The target is a phasin domain-containing protein from Desulfobacterales. Its binding site is a helical surface on which charged and polar side chains surround a few hydrophobic ones.

Target sequence: MDQKMLFKQMIDFQKATFDNSFKAMTTLQEQGEKMVSSFLEQAQFLPEEGKKAISDWIEAYRKGRDEFRNTVEKNFSKVQEYFGSCGHGNKAE

The binder is an antibody Fv, starting as: VH: EVQLVQSGGGLVKPGGSLRLSCAASGINIRLRSMSWVRQAPGKGLEWVSVIKLTGLTDYADSVKGRFTISRDNSKNTLYLQMNSLRAEDTAVYYCARTKVIGGGRSYFDYWGQGTLVTVSS VL: DIQMTQSPSSLSASVGDRVTITCRASQSIGNNLNWYQQKPGKAPKLLIYAASNLQSGVPSRFSGSGSETEFTLTISSLHPDDFATYYCQQHNFLSPWTFGQGTKVEIK

A model of the two together, with the target as the first chain:
Amino acid sequence: MDQKMLFKQMIDFQKATFDNSFKAMTTLQEQGEKMVSSFLEQAQFLPEEGKKAISDWIEAYRKGRDEFRNTVEKNFSKVQEYFGSCGHGNKAE
Amino acid sequence: EVQLVQSGGGLVKPGGSLRLSCAASGINIRLRSMSWVRQAPGKGLEWVSVIKLTGLTDYADSVKGRFTISRDNSKNTLYLQMNSLRAEDTAVYYCARTKVIGGGRSYFDYWGQGTLVTVSS
Amino acid sequence: DIQMTQSPSSLSASVGDRVTITCRASQSIGNNLNWYQQKPGKAPKLLIYAASNLQSGVPSRFSGSGSETEFTLTISSLHPDDFATYYCQQHNFLSPWTFGQGTKVEIK
């Protein structure tokens, strides 16, 4: 087995691990966010400015998390493309 | 007085796109959960989508991946972007405020006037 | 998904009649059930929330009862304004939220 093929298999495994871990984390965070959203809507003791501040922070966090995932996805795609083109032959290969 | 004024409906061919608008007055949609609910001609009501005050969204399975709920807080306006439309998406679309009360209970207390979307060849 | 089934699908009644509409949930929803009234060409209007609580501005002839899987909307004495279609709706903490198929109340 050629070293590029082994490295490709390692990268594919790391990407799969990242995708699964990130999905698990975001699922838990979305469940928690549903609870916080319900609490904020019901919290009549909180002024509108407080509800807005908490909601703005949550929205910013979610956007930052998603941007991080997109960056990691792009980096994995570049590496996978490089090794796919190097280790993937046509019929004459 | 709370008013939800809708616009953006019409006739579109299958596979096409439309964006529905729901302009709110009397409430701040930034601080409320907002939903879309639709009603096919001669049929019952079907919940379509919600956006919560935190920006979290959810969708009915029948529209997931094709429809996107969003809002523009500076215009106090709710949107529904509908892509890859199918004949079964033909309905009157209502925007509604989703009010949450104690114990996690909620209901739709304010409704827009409805906007007809027809998907036909 | 929680499925909501209403009965009857339609009924005919006279002014002054007592009207009862039933809604059944496919699994227990506690008291997380709302009732809406819809007249032709109009948006729905909330009548009852949390199974039995009357929304502000709704006449006292409307009442709701039930819990878990079986719920009832009652109109004690039907008025001309009450000829409409009625929907039940479950609204648990989590989406999706589902409606019954509707019950049309018509004048006899």

Binder residues carry H: (heavy) or L: (light), and target residues have no prefix. Numbering is sequential along each chain, and CDRs are the antibody's binding loops. All structures and binding changes here are computed predictions, not observations. Each variant is compared with the template, the best design so far.

## Variant 1

Problem: With tyrosine in place of H:Gly55, isoleucine in place of H:Leu56 and serine in place of H:Val100, is binding weaker or stronger?

Solution: Weaker, the model predicts, so the template stays. In CDR-H2, H:Gly55 grazes Arg62 and H:Leu56 rests on Glu30, Glu33 and Lys34. In CDR-H3, H:Val100 lies against Ser38 and Glu41. The variant cannot be placed reliably, but tyrosine may crowd its loop and serine offers less packing surface.

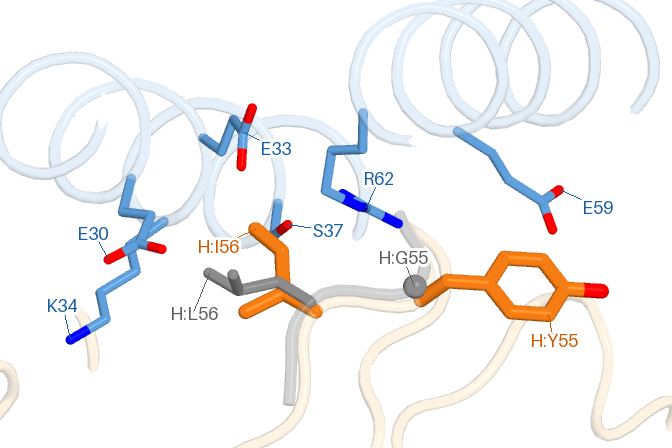
H:Leu56 to isoleucine and H:Gly55 to tyrosine near Glu30, Glu33, Lys34 and Arg62, with old side chains gray, new ones orange and target residues blue. Here and below, any dashes link polar atoms that lie close in one sampled model; the text counts only contacts that most of the models share.

## Variant 2

Problem: Would leucine in place of H:Arg32, histidine in place of H:Thr54 and tyrosine in place of H:Asp58 strengthen the grip?

Solution: No, the predicted grip weakens. H:Arg32 and H:Asp58 are peripheral, whereas H:Thr54 nestles against Glu33, Ser37 and Ile58, hydrogen-bonding to the first two. A ring may not fit there, though the variant's position is uncertain.

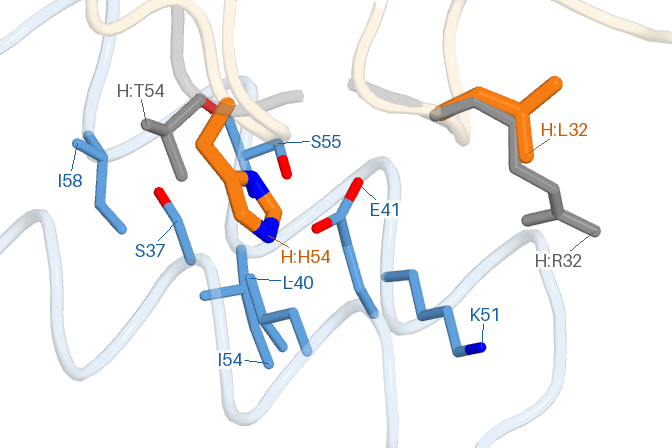
H:Thr54 to histidine and H:Arg32 to leucine, overlaid on the earlier pose near Ser37, Glu41 and Ile58.

## Variant 3

Problem: Do glutamate in place of H:Ser33 and threonine in place of H:Val100 weaken or strengthen the grip?

Solution: They are predicted to weaken it. H:Ser33, in CDR-H1, hydrogen-bonds to Glu41 through both backbone and side chain. No dependable pose emerges, but glutamate there could repel Glu41, while threonine makes a packing contact more polar.

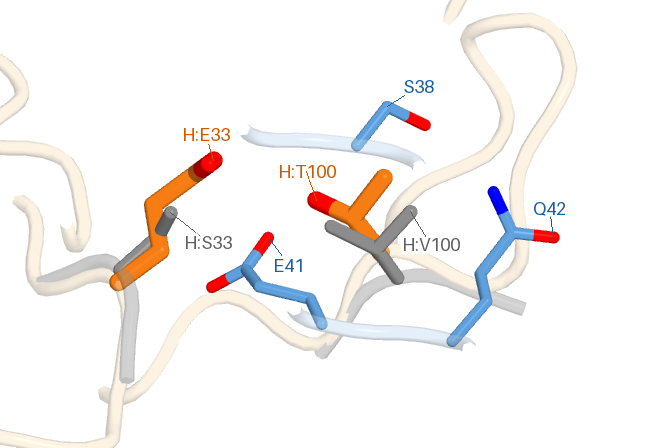
H:Val100 to threonine and H:Ser33 to glutamate, overlaid on the earlier pose beside Ser38, Glu41 and Gln42.

## Variant 4

Problem: True or false: lysine in place of H:Leu56 and glutamine in place of H:Gly103 cost some binding.

Solution: True, in the prediction. H:Gly103, in CDR-H3, has no lasting target contact. Lysine might reach Glu30 or Glu33, but would also approach Lys34 and replace leucine's hydrophobic packing. The new contacts are unresolved.

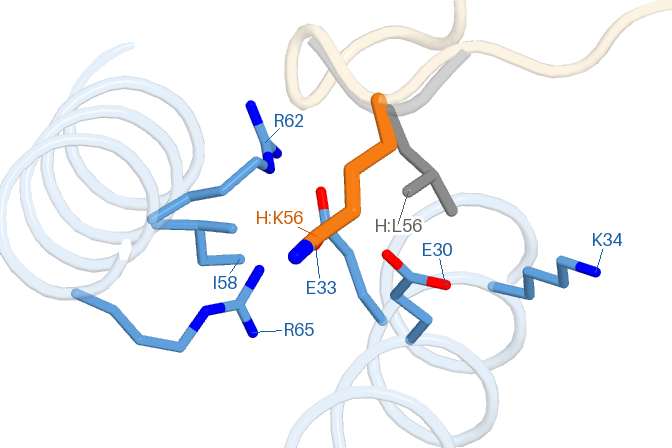
H:Leu56 to lysine, overlaid on the earlier pose near Glu30, Glu33 and Lys34.

## Variant 5

Problem: Would glutamate in place of both H:Asp58 and H:Gly102, with phenylalanine in place of L:Leu94, tighten or loosen the grip?

Solution: Tighten it, the model predicts, and this becomes the template. H:Asp58 only brushes Lys34, while the longer glutamate forms a salt bridge with it. In CDR-L3, leucine skims Lys34, whereas phenylalanine settles against hydrophobic Met35. H:Glu102 keeps the backbone bond to Gln42, and H:Thr54 loses its bond to Ser37. Both new contacts plausibly help, but neither is tested alone.

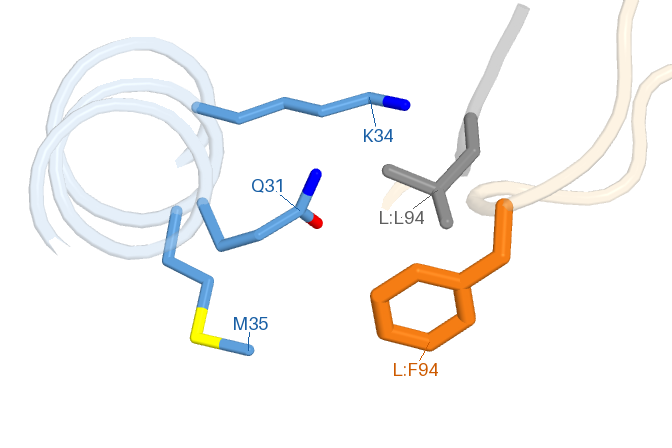
L:Leu94 to phenylalanine beside Gln31, Lys34 and Met35.

## Variant 6

Problem: Evaluate the effect on affinity of alanine in place of H:Glu58 and histidine in place of H:Ile101.

Solution: Predicted affinity decreases. Alanine cannot form the salt bridge to Lys34, a plausible cause. H:Ile101, in CDR-H3, binds Gln42 through its backbone, and without a trustworthy pose histidine's effect is unclear.

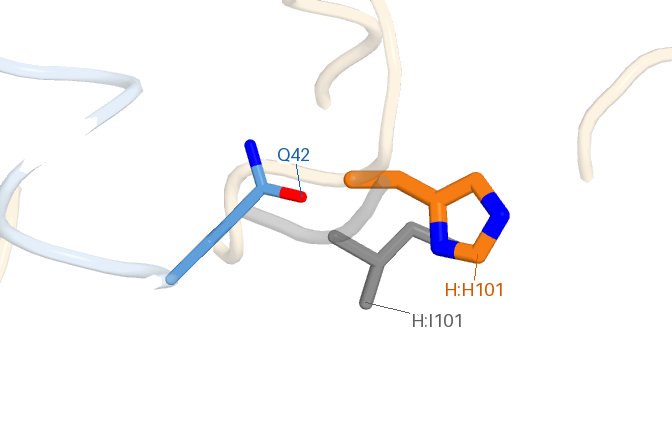
H:Ile101 to histidine beside Gln42.

## Variant 7

Problem: With tyrosine in place of H:Ser33, glycine in place of H:Leu56 and leucine in place of H:Gly103, is binding weaker or stronger?

Solution: Much weaker, by prediction, with no settled pose. Tyrosine may be too bulky for serine's bonds to Glu41, and glycine removes the side chain covering Glu30, Glu33 and Lys34. H:Gly103 only grazes Gln42.

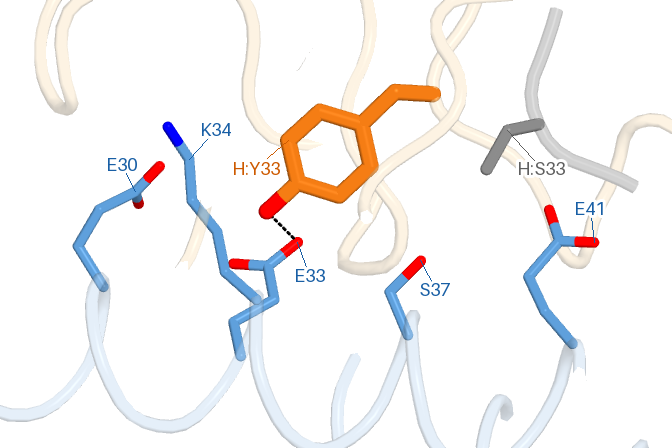
H:Ser33 to tyrosine, with Ser37 and Glu41 among the target residues drawn.

## Variant 8

Problem: Would asparagine in place of both H:Ser33 and L:Phe94 strengthen the grip?

Solution: No, the computed grip weakens, and the placement is uncertain. Asparagine can donate hydrogen bonds, but perhaps not with serine's geometry toward Glu41. It is also a poor substitute for an aromatic ring against Met35.

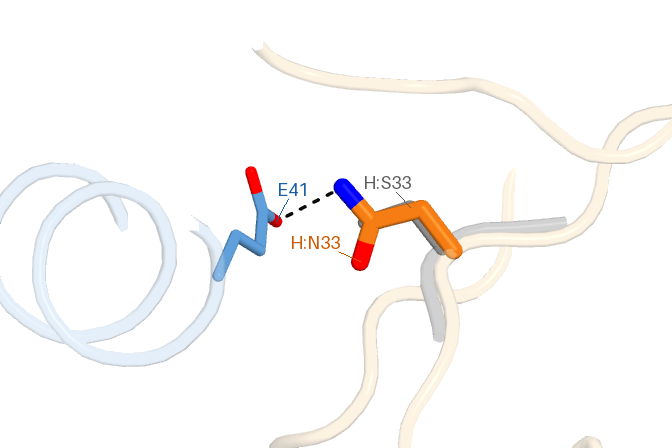
H:Ser33 to asparagine beside Glu41.

## Variant 9

Problem: Do valine in place of H:Leu31, alanine in place of H:Leu53 and leucine in place of H:Gly104 weaken or strengthen the grip?

Solution: They weaken it greatly in the model. H:Leu31 (CDR-H1) leans on Glu48 and Lys52, and H:Leu53 (CDR-H2) on Leu40 and Glu41. Shortening both could leave gaps, while leucine may crowd Ser38 and Gln42, which H:Gly104 skims. No reliable structure confirms either idea.

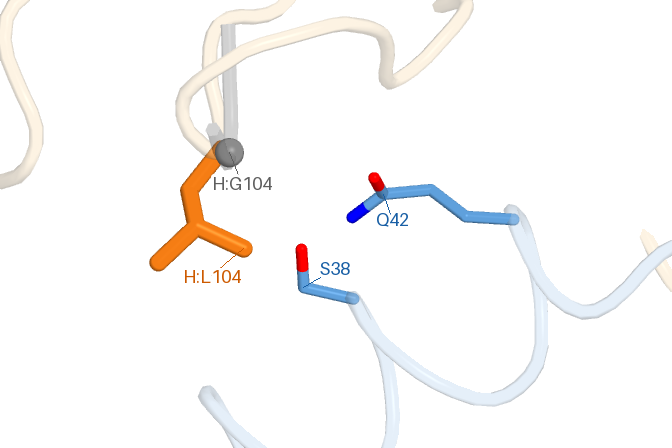
H:Gly104 to leucine, overlaid on the earlier pose near Ser38 and Gln42.

## Variant 10

Problem: True or false: glutamate in place of H:Leu31 and tyrosine in place of L:Phe94 cost some binding.

Solution: True, a loss is predicted. Glutamate could pair with Lys52 but could also repel Glu48, and tyrosine brings a polar hydroxyl toward Met35. The variant's actual contacts remain undetermined.

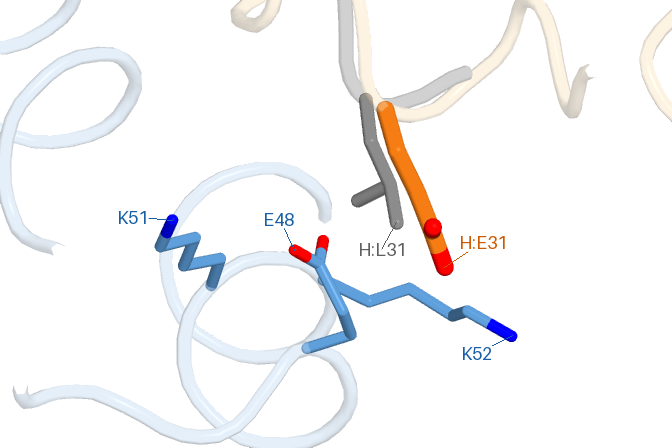
H:Leu31 to glutamate near Glu48, Lys51 and Lys52.

## Variant 11

Problem: Would valine in place of H:Thr54 tighten or loosen the grip?

Solution: Tighten it, according to the model, giving a new template. Valine keeps threonine's shape but trades hydroxyl for methyl. It gives up the hydrogen bond to Glu33, still fits against Glu33, Ser37 and Ile58, and adds a backbone bond to Ser37 alongside that to Arg62. H:Arg30 and the H:Leu53 backbone gain bonds to Ser55, while H:Leu56 leaves Glu33. This lone swap suggests that the spot suits a compact hydrophobic group.

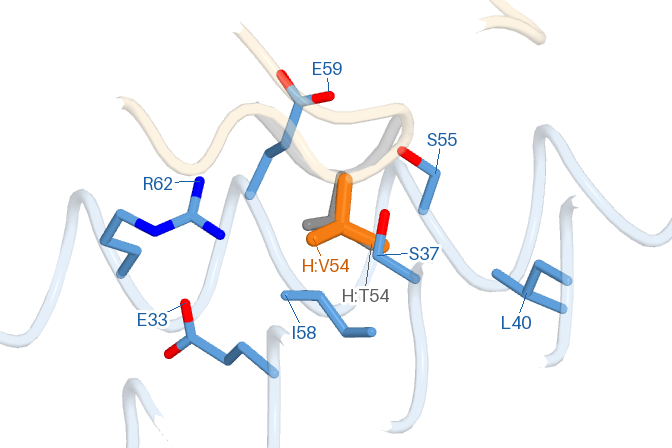
H:Thr54 to valine among Glu33, Ser37, Ile58 and Arg62.

## Variant 12

Problem: Evaluate the effect on affinity of phenylalanine in place of H:Leu56 and alanine in place of H:Gly104.

Solution: Computed affinity decreases. Phenylalanine lies on Glu30 and Lys34 as leucine does, and alanine, like glycine, just brushes Ser38 and Gln42. The contacts do not explain the loss.

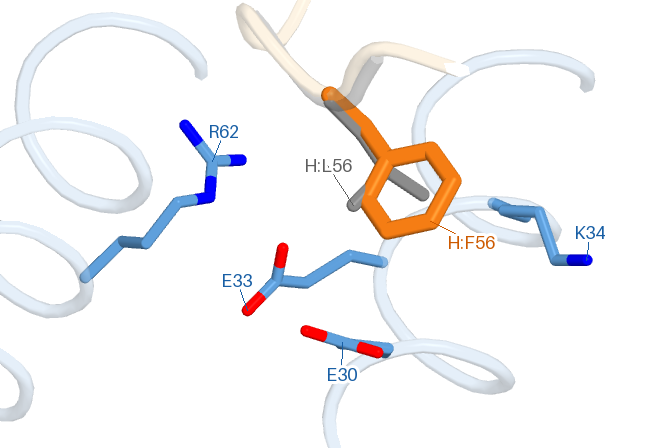
H:Leu56 to phenylalanine near Glu30, Glu33 and Lys34.

## Variant 13

Problem: With valine in place of L:Trp97, is binding weaker or stronger?

Solution: Probably neither; the predictions are roughly equal, and the template stays. Neither side chain at this CDR-L3 position holds a steady target contact, which may explain the tolerance.

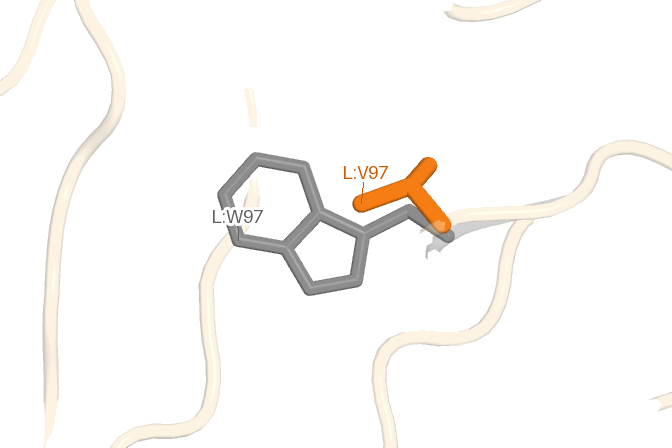
L:Trp97 to valine, with no target residue close enough to draw.

## Variant 14

Problem: Would tryptophan in place of H:Val100 and leucine in place of H:Ile101 strengthen the grip?

Solution: No, the modelled grip weakens. Valine spans Ser38, Glu41 and Gln42, whereas tryptophan engages only Glu41, albeit with a hydrogen bond. Leucine preserves the backbone bond to Gln42. The narrower packing may outweigh the new bond.

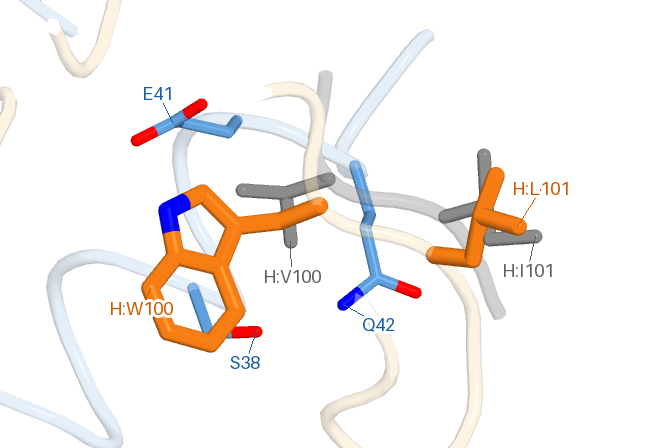
H:Val100 to tryptophan and H:Ile101 to leucine beside Ser38, Glu41 and Gln42.

## Variant 15

Problem: Do phenylalanine in place of H:Lys52 and aspartate in place of L:Asn32 weaken or strengthen the grip?

Solution: They are predicted to strengthen it, and both enter the template. In CDR-H2, phenylalanine lies against Lys34 as lysine does, but without a like charge, which may relieve repulsion. Position L:32, in CDR-L1, has no persistent contact before or after, and the H:Ile101 backbone gains a bond to Ser38. Neither swap can be credited alone.

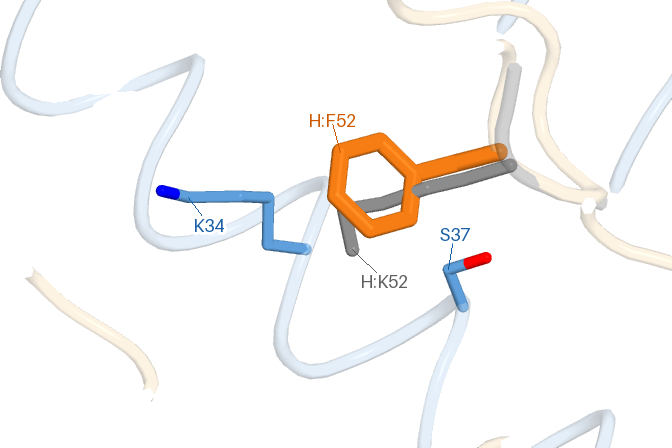
H:Lys52 to phenylalanine beside Lys34 and Ser37.

## Variant 16

Problem: True or false: proline in place of H:Leu56, glycine in place of H:Thr98 and arginine in place of H:Gly103 cost some binding.

Solution: True, and the predicted loss is large. Proline keeps Glu30 but loses Lys34. The bonds to Ser55 disappear, as does a salt bridge from framework H:Arg71 to Glu59, perhaps because proline reshapes CDR-H2. Position H:98 still only grazes Glu41. A backbone bond from H:Arg103 to Gln42 and extra packing elsewhere apparently cannot compensate.

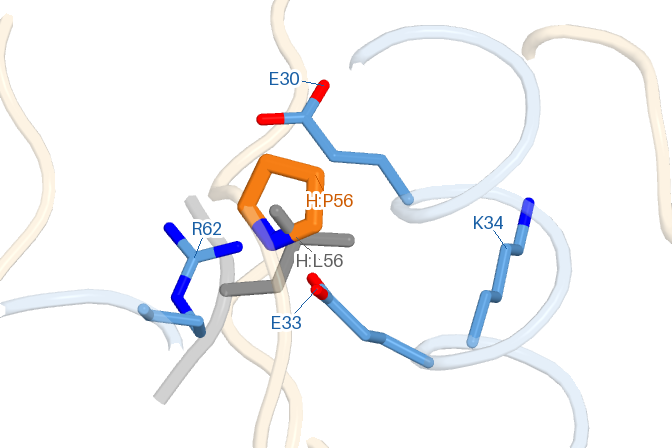
H:Leu56 to proline near Glu30, Glu33 and Lys34.

## Variant 17

Problem: Would tyrosine in place of H:Phe108 and isoleucine in place of L:Phe93 tighten or loosen the grip?

Solution: Tighten it, the model predicts, so both are kept. Position H:108, in CDR-H3, makes no steady contact either way. In CDR-L3, isoleucine retains the packing and backbone bond with Lys34. Neighbouring L:Phe94 gains packing on Lys34 and returns to Met35, while H:Ile101 loses its bond to Ser38. The smaller isoleucine may let that ring settle, though the swaps are not tested separately.

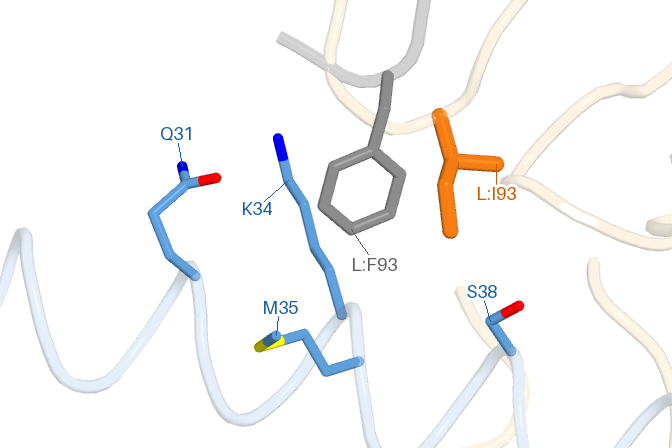
L:Phe93 to isoleucine near Gln31, Lys34, Met35 and Ser38.

## What the target wants

The best design combines the swaps of variants 5, 11, 15 and 17. It is predicted to bind far better than the start, with moderate confidence in its interface.

Final sequence: VH: EVQLVQSGGGLVKPGGSLRLSCAASGINIRLRSMSWVRQAPGKGLEWVSVIFLVGLTEYADSVKGRFTISRDNSKNTLYLQMNSLRAEDTAVYYCARTKVIEGGRSYYDYWGQGTLVTVSS VL: DIQMTQSPSSLSASVGDRVTITCRASQSIGNDLNWYQQKPGKAPKLLIYAASNLQSGVPSRFSGSGSETEFTLTISSLHPDDFATYYCQQHNIFSPWTFGQGTKVEIK

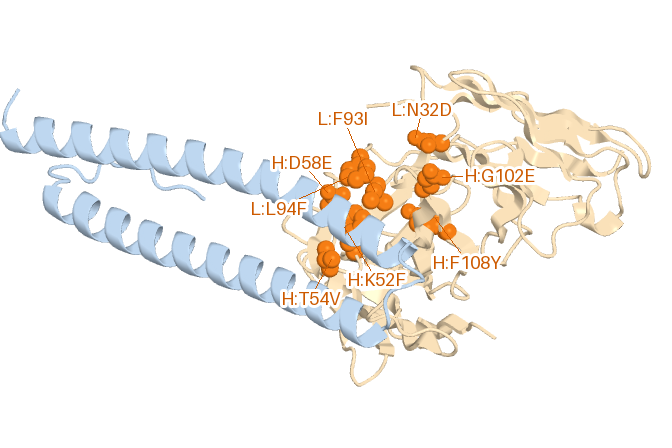
The final complex, with the target pale blue, the binder pale orange and changed side chains as orange spheres.

The predictions favor surrounding Lys34 with hydrophobic side chains (H:Phe52, H:Leu56, L:Ile93 and L:Phe94, which also covers Met35) while H:Glu58 answers its charge. They favor compact, nonpolar H:Val54 against Val36, Ser37 and Ile58, the best-isolated lesson here.

Favored designs also keep small, hydrogen-bonding H:Ser33 at Glu41, aliphatic packing from H:Leu31, H:Leu53 and H:Val100, and CDR-H3 backbone bonds to Gln42. H:Arg30 pairs with Asp56 and Glu59, and H:Arg71 with Glu59.

The predictions discourage bulk at H:33, H:54 or H:100, shortening the contact leucines, replacing H:Leu56, making L:94 more polar, and adding side chains at H:Gly103 or H:Gly104. These warnings rest on combined swaps, often with uncertain poses, so each is tentative.